# Reviewing a minibinder against CGI121

The target was the EKC/KEOPS complex subunit CGI121 from Leotiomycetes: MALLQTVQLEHLPQSHSIHIALYRNLQNAAFLQQQLLEGNTDYEYALIDASVIVSKIHALAAVYRAVNDLLANRLRSRNVHSEIVFSLSPNNNISESFRRFGIQPTTTSLLLIKVSTPTSETSPSDLSSRLSTQIQGDAVPFTDEEIGTMTDLGRVRKIYKLNVPGGGGKKKDGNTAEERREMEMLILGAMALRGATN

The starting design was a helical minibinder of 82 residues: EKEKEYFENIKNIFRLLIAYTDYDEEEALDEFLSYLIKLFEKKGKDKKVSVEIKKFKEAKKRGDNEEAFKILLKMIKLYISQ

Here is the predicted structure of the unmutated complex.
Amino acid sequence: MALLQTVQLEHLPQSHSIHIALYRNLQNAAFLQQQLLEGNTDYEYALIDASVIVSKIHALAAVYRAVNDLLANRLRSRNVHSEIVFSLSPNNNISESFRRFGIQPTTTSLLLIKVSTPTSETSPSDLSSRLSTQIQGDAVPFTDEEIGTMTDLGRVRKIYKLNVPGGGGKKKDGNTAEERREMEMLILGAMALRGATN
Amino acid sequence: EKEKEYFENIKNIFRLLIAYTDYDEEEALDEFLSYLIKLFEKKGKDKKVSVEIKKFKEAKKRGDNEEAFKILLKMIKLYISQ
């Protein structure tokens, strides 16, 4: 389907494909969260509150790490999908990562990620059909433009500790392209250095 | 080994930057390293880390991004060992 994006990341094997969907106006967040808590394998996705995502690269960096950790047999959480959520975190607290980045009953913007593996094959058309019945929301393209309309910048700044030093940030309202690029780069750095600086 | 994991994570971010932005390889490295050091400056009151931060800035000044990257890995190692 045009709104489900399949991504191949460099140096990852083609047997591990990444399928991404983005939704606004999500109506069944509590139901979806409950399926994850119950361990329902029909809902085994990374279900991320898109309001704490700033760009495609932000999300893809977490996926890259989680799949690498899967392949190297060094997952710290239950599966590759929960590892994606953990990999968004700037620190080593797994439970905190789910509270900060995972779907909540109040979530209205959803980033959904499915990793196909040799033992859990998922065709894009089958996945798209399943998602059409499982997700009650408006599918939108996975683009920086759509993500930008969903992002809660204040929440993101708190999570990654991106406050302006010295408190003189009246000129930094977070709306310039340069300020957004700086924020993205600091977020990527915090994720890459998880546990080293926090 | 945790040092190898940090190296791998940083490399993967470079790959994403090159693939999904207008940055060329040198630009991606230069920009990302400039932001990474800011994260250490926020935390770095350790004298050993402060010395390495100084060396990192000198390497960046001469445009030696390979040296700057090696110094970054040293700073990660120092931080983990505490």
């Amino acid at each position: 389907m045009a709104l489900l994006q399949t991504v191949q990341l460099e140096h990852l094997p083609q047997s591990h494909s990444i399928h991404i969907a983005l939704y606004r106006n999500l109506q069944n967040a509590a139901f979806l969260q409950q399926q994850l808590l119950e361990g329902n394998t029909d809902y085994e996705y990374a279900l991320i509150d898109a309001s704490v995502i700033v760009s495609k690269i932000h999300a893809l960096a977490a996926v890259y790490r989680a799949v690498n950790d899967l392949l190297a047999n060094r997952l710290r959480s239950r599966n590759v999908h929960s590892e994606i959520v953990f990999s968004l975190s700037p620190n080593n607290n797994i439970s905190e990562s789910f509270r900060r980045f995972g779907i909540q009953p109040t979530t209205t913007s959803l980033l959904l990620i499915k990793v196909s593996t040799p033992t859990s094959e998922t065709s894009p058309s089958d996945l798209s059909s399943r998602l059409s019945t499982q997700i009650q929301g408006d599918a939108v393209p996975f683009t920086d433009e759509e993500i930008g309309t969903m992002t809660d910048l204040g929440r993101v700044r708190k999570i990654y500790k991106l406050n302006v030093p010295g408190g003189g940030g009246k000129k930094k309202d977070g709306n310039t392209a340069e300020e957004r690029r700086e924020m993205e780069m600091l977020i990527l750095g915090a994720m890459a250095l998880r546990g080293a600086t926090n | 080994e945790k040092e190898k994991e940090y190296f791998e994570n940083i490399k993967n971010i470079f790959r994403l930057l090159i693939a999904y932005t207008d940055y060329d390889e040198e630009e991606a490295l230069d920009e990302f390293l400039s932001y990474l050091i800011k994260l250490f400056e926020k935390k770095g009151k350790d004298k050993k880390v402060s010395v390495e931060i100084k060396k990192f800035k000198e390497a960046k000044k001469r445009g030696d991004n390979e040296e700057a990257f090696k110094i970054l890995l040293k700073m990660i190692k120092l931080y983990i060992s505490q």

The site was mostly helical. One target helix contributed I57, L60, A61, Y64, R65 and N68, and another ran from R181 through M185, L188 and G189 to L193, continuing into a loop at R194 to T197. Target residues V7 to H11 and R74 lay at the margins. The binder faced this surface mainly with its first two helices, with a smaller contribution from its fourth.

Every structure and binding outcome here was predicted by computer, and none was measured. Each variant was built on the template, meaning the best design up to that point, and compared with it. Mutations always refer to the binder.

## Across the two main binding helices

The first variant was E8→N + F40→W. E8, on helix 1, lay against the target's N68 and formed a salt bridge with R74, while F40, on helix 2, rested on L193 and T197. The model suggested that the pair left affinity far lower than before, and the template was kept. No reliable bound arrangement emerged. Losing a charge pair or crowding L193 with a larger ring could each have been responsible.

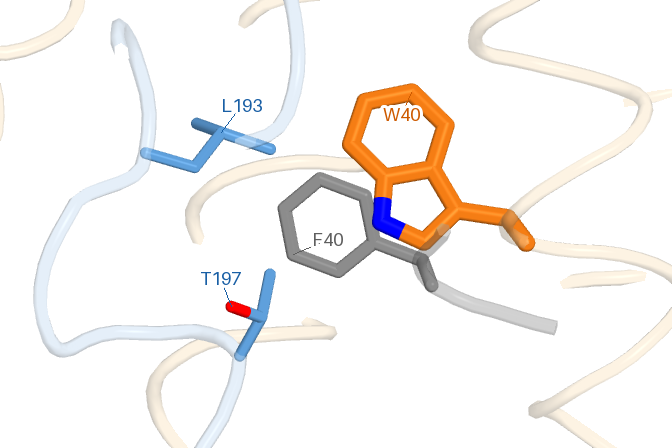
F40→W beside target L193 and T197, with the old side chain in gray, the new one in orange and target residues in blue. The close-ups each come from a single predicted structure, whose polar contacts are dashed; a bond that most other predictions lack is treated as absent in the text.

L16→H + Y20→F + Y23→W came next. L16 sat among the target's I57, L60, A61 and Y64, Y20 covered I57 and L60, and Y23, in the following loop, met R181 and M185. With these changes, engagement would likely be severely impaired, so they were dropped. The model could not place the binder with confidence. A polar histidine in such a hydrophobic patch was a plausible cause, though the two aromatic swaps could not be cleared.

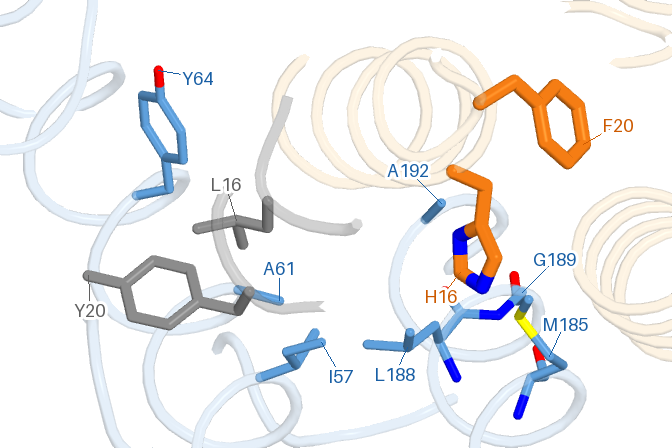
L16→H and Y20→F, laid onto the earlier design's pose, near target I57, A61, Y64 and L188.

E8→L + Y20→V replaced the partner of the target's N68 and R74 and the ring lying over I57 and L60. The combination seemed to diminish affinity, and the template stood. L8 only grazed R74, and V20 reached I57 but not L60. The binder's L16 also lost I57 and Y64, although its L17 picked up I57. Thinner hydrophobic coverage, the missing salt bridge, or both may explain the decline.

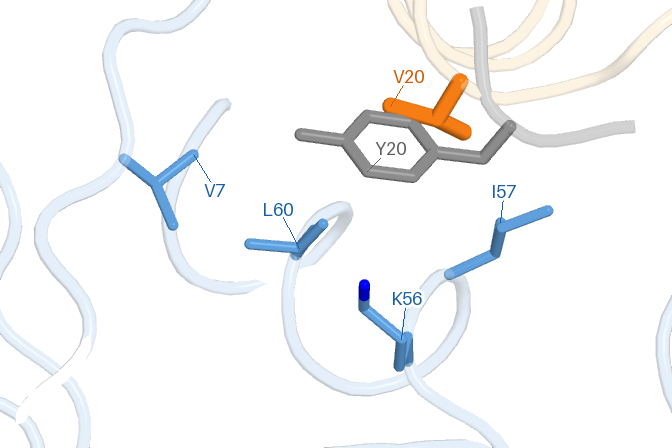
Y20→V with target V7, K56, I57 and L60.

L39→A shortened a helix 2 side chain that rested on the target's G189. With it, the binder was predicted to hold the target about as firmly, and the template was unchanged. A39 made only glancing contact with L193 and T197, so the leucine's bulk apparently contributed little.

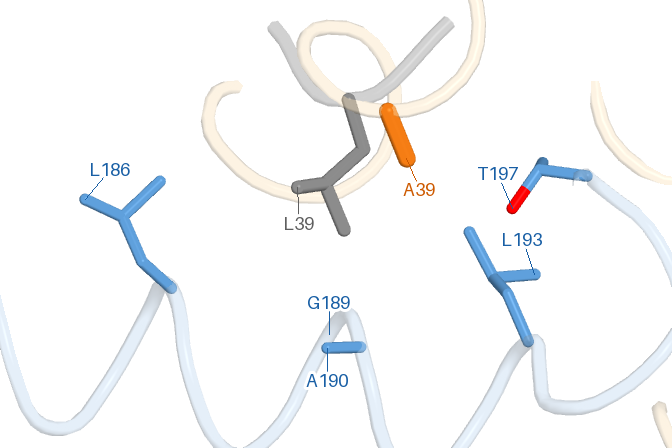
L39→A among target L186, G189, A190, L193 and T197.

## Around the target's C-terminal helix and loop

E5→D + Y6→N + Y35→W altered three contacts. E5 formed a salt bridge with the target's R74, and Y35 lay along E182, M185 and L186. Y6 covered A192, L193 and A196 and hydrogen-bonded to the backbone of R194. This variant might well bind far less tightly than the template and was set aside. It yielded no dependable complex. Asparagine offers little of tyrosine's packing surface, but its effect could not be separated from the others.

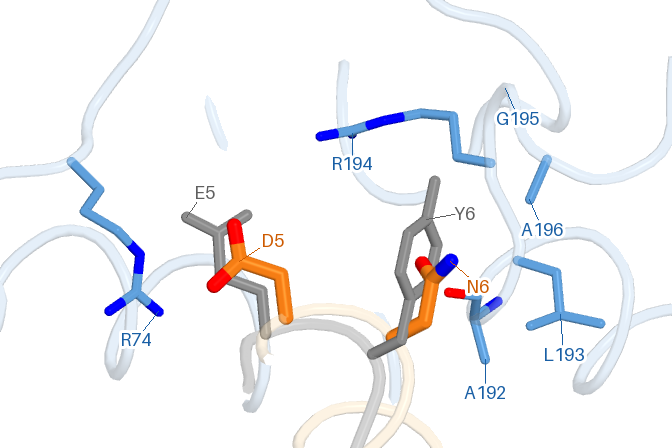
Y6→N and E5→D near target R74 and the stretch from A192 to A196.

Y6→I + I13→L + F32→D changed the same tyrosine, along with I13, which touched the target's L188, and F32, which covered L188 and G189. The predicted verdict was a large impairment, and the mutations were discarded. The binder again had no well-defined position. Burying aspartate against a nonpolar surface would be costly, and isoleucine cannot form a side-chain hydrogen bond, so there were at least two suspects.

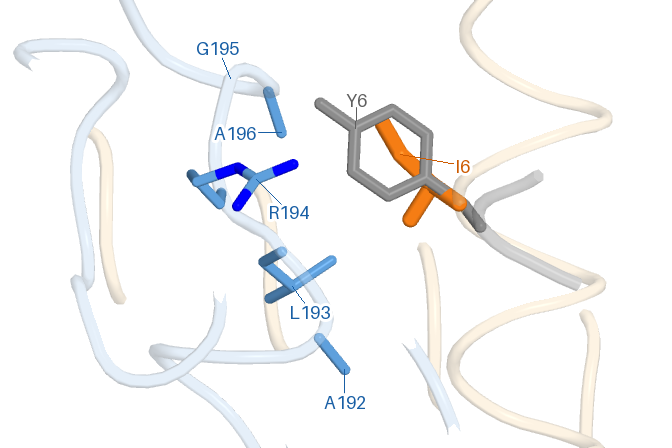
Y6→I facing target A192, L193, R194, G195 and A196.

Y79→K replaced a helix 4 ring that leaned on the target's A196 and T197. The model suggested higher affinity than before, and this variant became the template. K79 kept only A196. Elsewhere, the binder's E1 gained salt bridges to R65 and R194 and its K38 reached L186, while E8 lost N68 and K43 stopped resting on T197. A flexible lysine may have let the binder settle differently at this edge, though its own contacts did not explain the gain.

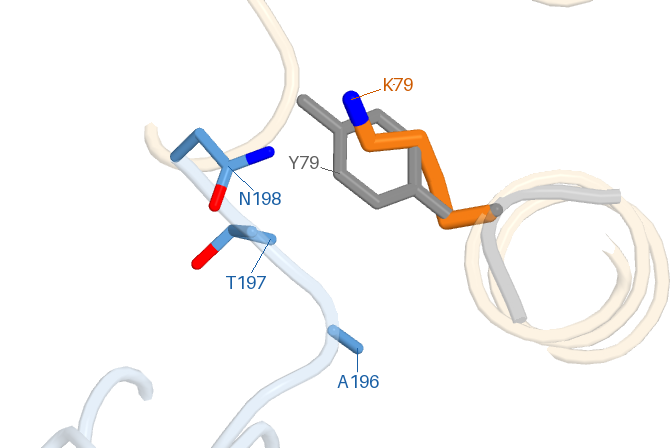
Y79→K next to target A196, T197 and N198.

L17→V + F40→D + I76→L changed three hydrophobic residues. L17 touched the target's M185, F40 met L193 and T197, and I76 also met L193. With this set, engagement would likely be greatly impaired, and it was not adopted. V17 merely brushed I57, M185 and L188, D40 had no stable partner, and L76 still reached L193. The binder's L16 lost L60 as well. Weaker packing at positions 17 and 40 was a likelier cause than the conservative change at 76.

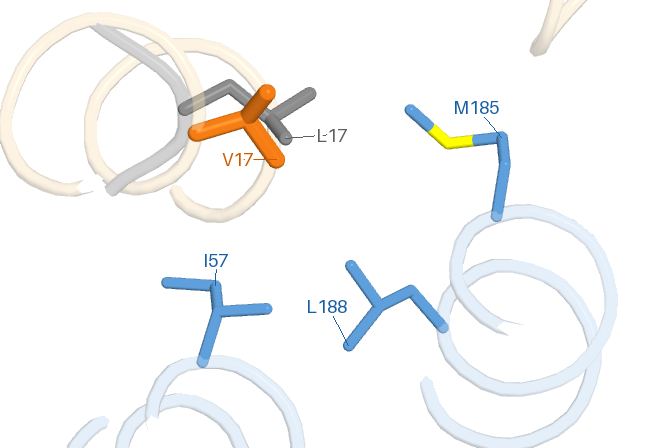
L17→V with target I57, M185 and L188.

## Along helix 1 and its neighbours

E1→D shortened the N-terminal residue that paired with the target's R65 and R194. It seemed to leave affinity essentially intact, and the template kept E1. D1 made no lasting contact, while the binder's Y6 added packing on R194 and a hydrogen bond to the A196 backbone. The terminal salt bridges thus looked dispensable, which made them a doubtful explanation for the benefit of Y79→K.

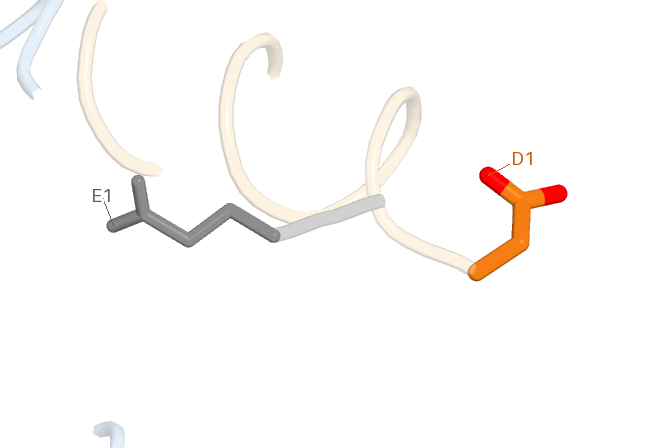
E1→D, with the old binder laid onto the new pose and no target residue near enough to draw.

R15→F exchanged an arginine that lay against the target's H11 and Y64. In the prediction, the binder held the target about as firmly, so R15 stayed. F15 touched the same two residues. The position apparently provided surface to pack against, with little need for a positive charge.

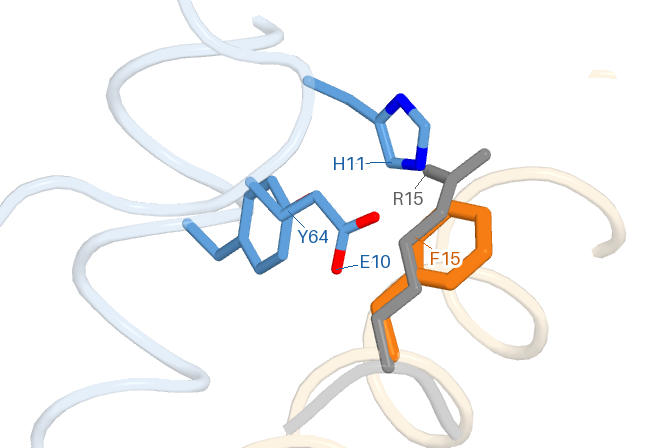
R15→F beside target E10, H11 and Y64.

Y6→W enlarged the ring that rested on the target's L193 and A196 and hydrogen-bonded to the R194 backbone. Taken alone, this variant might well bind far less tightly than the template, and it was rejected. W6 retained both packing partners but lost the hydrogen bond, and the binder's E5 shifted from R74 toward R65 and D69. An aromatic ring was evidently not enough, and tyrosine's hydroxyl or exact shape probably mattered.

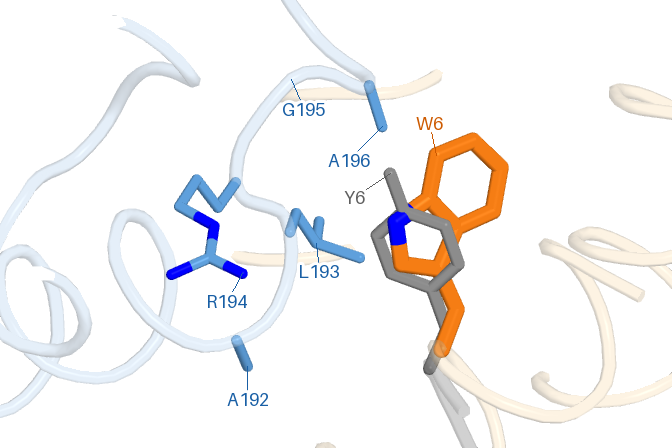
Y6→W against the target segment from A192 to A196.

N9→D + F40→W changed N9, which touched the target's R65 and A192, and F40, which lay on L193 and T197. The probable result was a large impairment, and the template remained. D9 formed a salt bridge with R65 but left A192. W40 kept both partners, while the binder's L39 lost L193 and E1 lost its salt bridges. Both variants carrying W40 fared poorly, hinting at crowding, but neither tested it alone.

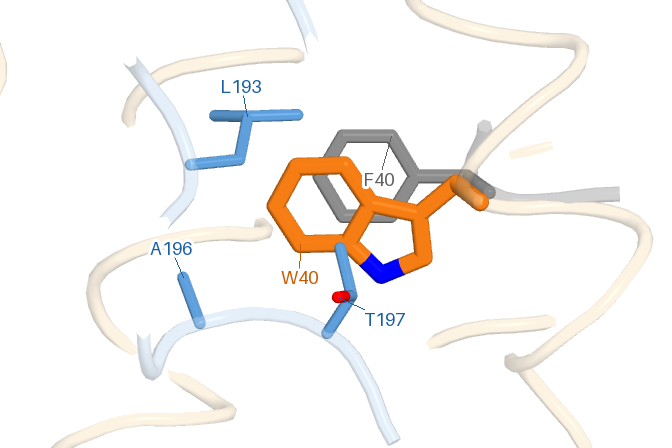
F40→W with target L193, A196 and T197.

Y6→H put a smaller, polar ring in place of the tyrosine that contacted the target's L193, R194 and A196. The model suggested far lower affinity than before, and Y6 was retained. H6 touched only L193, without the backbone hydrogen bond. Together with the tryptophan result, this implied that the loop favored a ring that also placed a hydrogen-bond donor at tyrosine's reach.

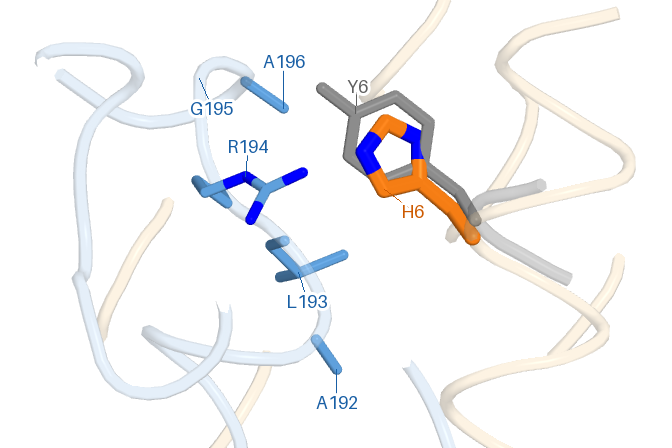
Y6→H near target A192, L193, R194, G195 and A196.

## The surface from Q8 to M185

A19→R + Y23→F paired a helix 1 position that had no regular target contact with the loop tyrosine, which lay on the target's R181 and M185 and hydrogen-bonded to R181. With both, engagement would likely be enhanced, and they entered the template. R19 reached the backbone of the target's Q8 with a hydrogen bond, while F23 only skimmed M185. The binder's R15 gained E10, and Y6 added contacts with R194 and the A196 backbone. Arginine's reach may have extended the interface, but neither mutation was tested separately.

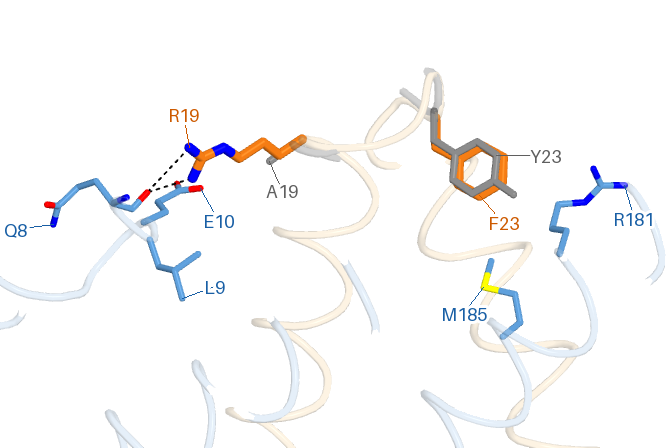
Y23→F and A19→R with target Q8, L9, E10, R181 and M185.

L16→M + L17→S replaced adjacent leucines, the first seated among the target's I57, L60, A61 and Y64 and the second on M185. The pair seemed to diminish affinity sharply and was not carried forward. M16 kept only L60 and Y64, and S17 made faint contacts with I57, M185 and L188. The hydrogen bonds from the binder's R15 and R19 also disappeared. Poorer filling of the hydrophobic center probably unsettled this end of helix 1.

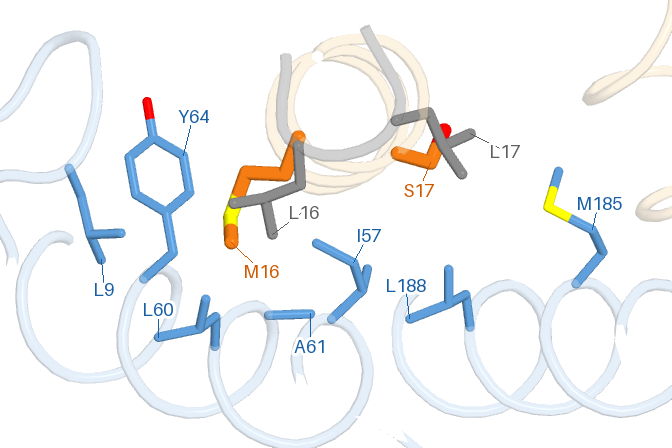
L16→M and L17→S among target I57, L60, A61, Y64, M185 and L188.

## The rim of the interface

E5→R + E31→K + Y35→I changed E5, the salt-bridge partner of the target's R74, and two helix 2 residues. E31 touched M185, and Y35 spanned E182, M185 and L186. With these, the binder was predicted to hold the target more firmly, and all three joined the template. R5 stayed against R74 despite their like charges, K31 still met M185, and I35 kept M185 and L186 but left E182. The contacts offered no clear explanation. A more positive helix 2 near E182, or a compact side chain fitting the nonpolar patch, might have helped.

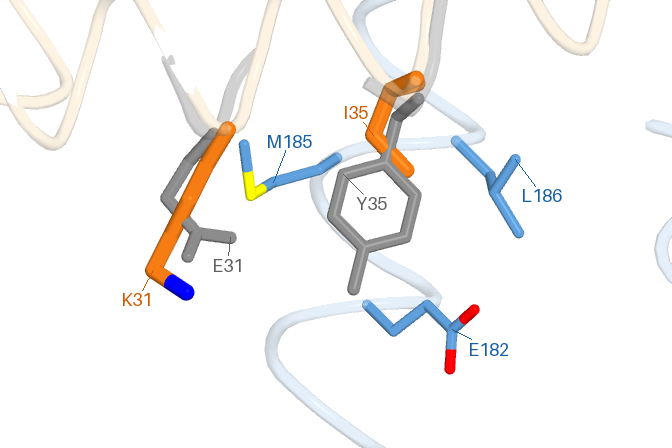
Y35→I and E31→K near target E182, M185 and L186.

I76→V trimmed a helix 4 residue that rested on the target's L193. This variant might well bind about as tightly as the template, which kept I76. V76 only brushed L193 and A196, so close packing from this position appeared optional.

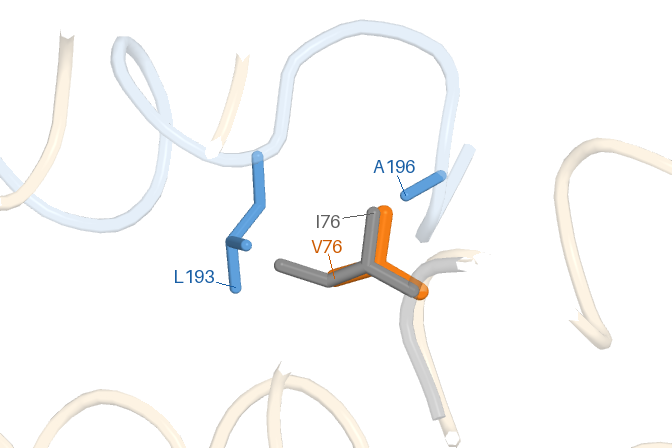
I76→V with target L193 and A196.

D22→E lengthened a loop residue that had no consistent target contact. The predicted effect was a wash, and D22 stayed. E22 formed a salt bridge with the target's R181, while the binder's F32 lost M185. The two changes may have cancelled, or the charge pair may have been worth little in competition with water.

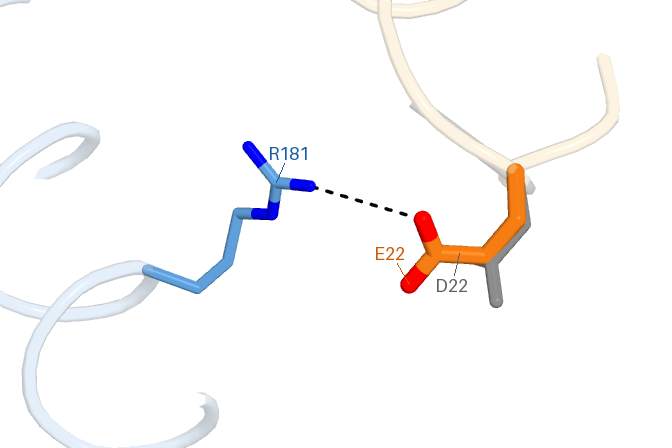
D22→E beside target R181.

## What this target wants from a binder

The best design carried E5→R + A19→R + Y23→F + E31→K + Y35→I + Y79→K. It had a confidently modelled interface and was predicted to bind far better than the starting design.

Its sequence was: EKEKRYFENIKNIFRLLIRYTDFDEEEALDKFLSILIKLFEKKGKDKKVSVEIKKFKEAKKRGDNEEAFKILLKMIKLKISQ

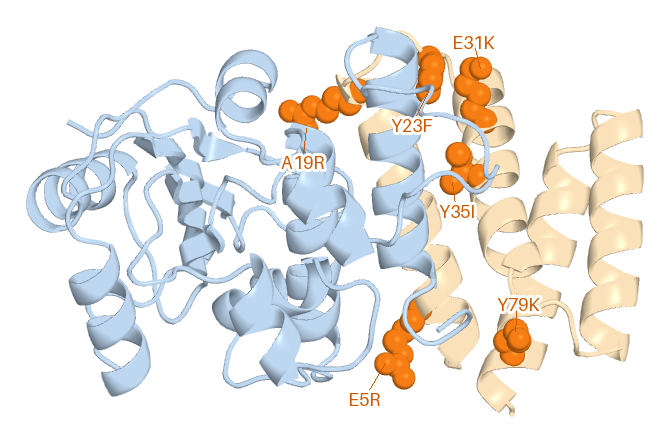
The final complex, with the target in pale blue, the binder in pale orange and side chains that differ from the start as orange spheres.

The predictions most clearly favored tyrosine at binder position 6, packed into the target's A192 to A196 turn and hydrogen-bonded to its backbone. They also favored a continuous hydrophobic face: L16 and Y20 over the target's I57 to Y64 patch, I13, L17 and F32 against M185 to G189, and F40 on L193. That evidence came from combined mutations, so it supported the face as a whole more than any single residue.

At the edges, the predictions favored lysine over tyrosine at binder position 79, R19 together with F23, and R5, K31 and I35 as a group. Positions 1, 15, 22, 39 and 76 tolerated the substitutions tried. Salt bridges were a poor guide, since gaining or losing one often brought no matching change in predicted affinity, although both variants lacking E8 fared worse. The predictions argued against replacing Y6, putting polar or smaller side chains into the hydrophobic face and, less certainly, enlarging F40 to tryptophan.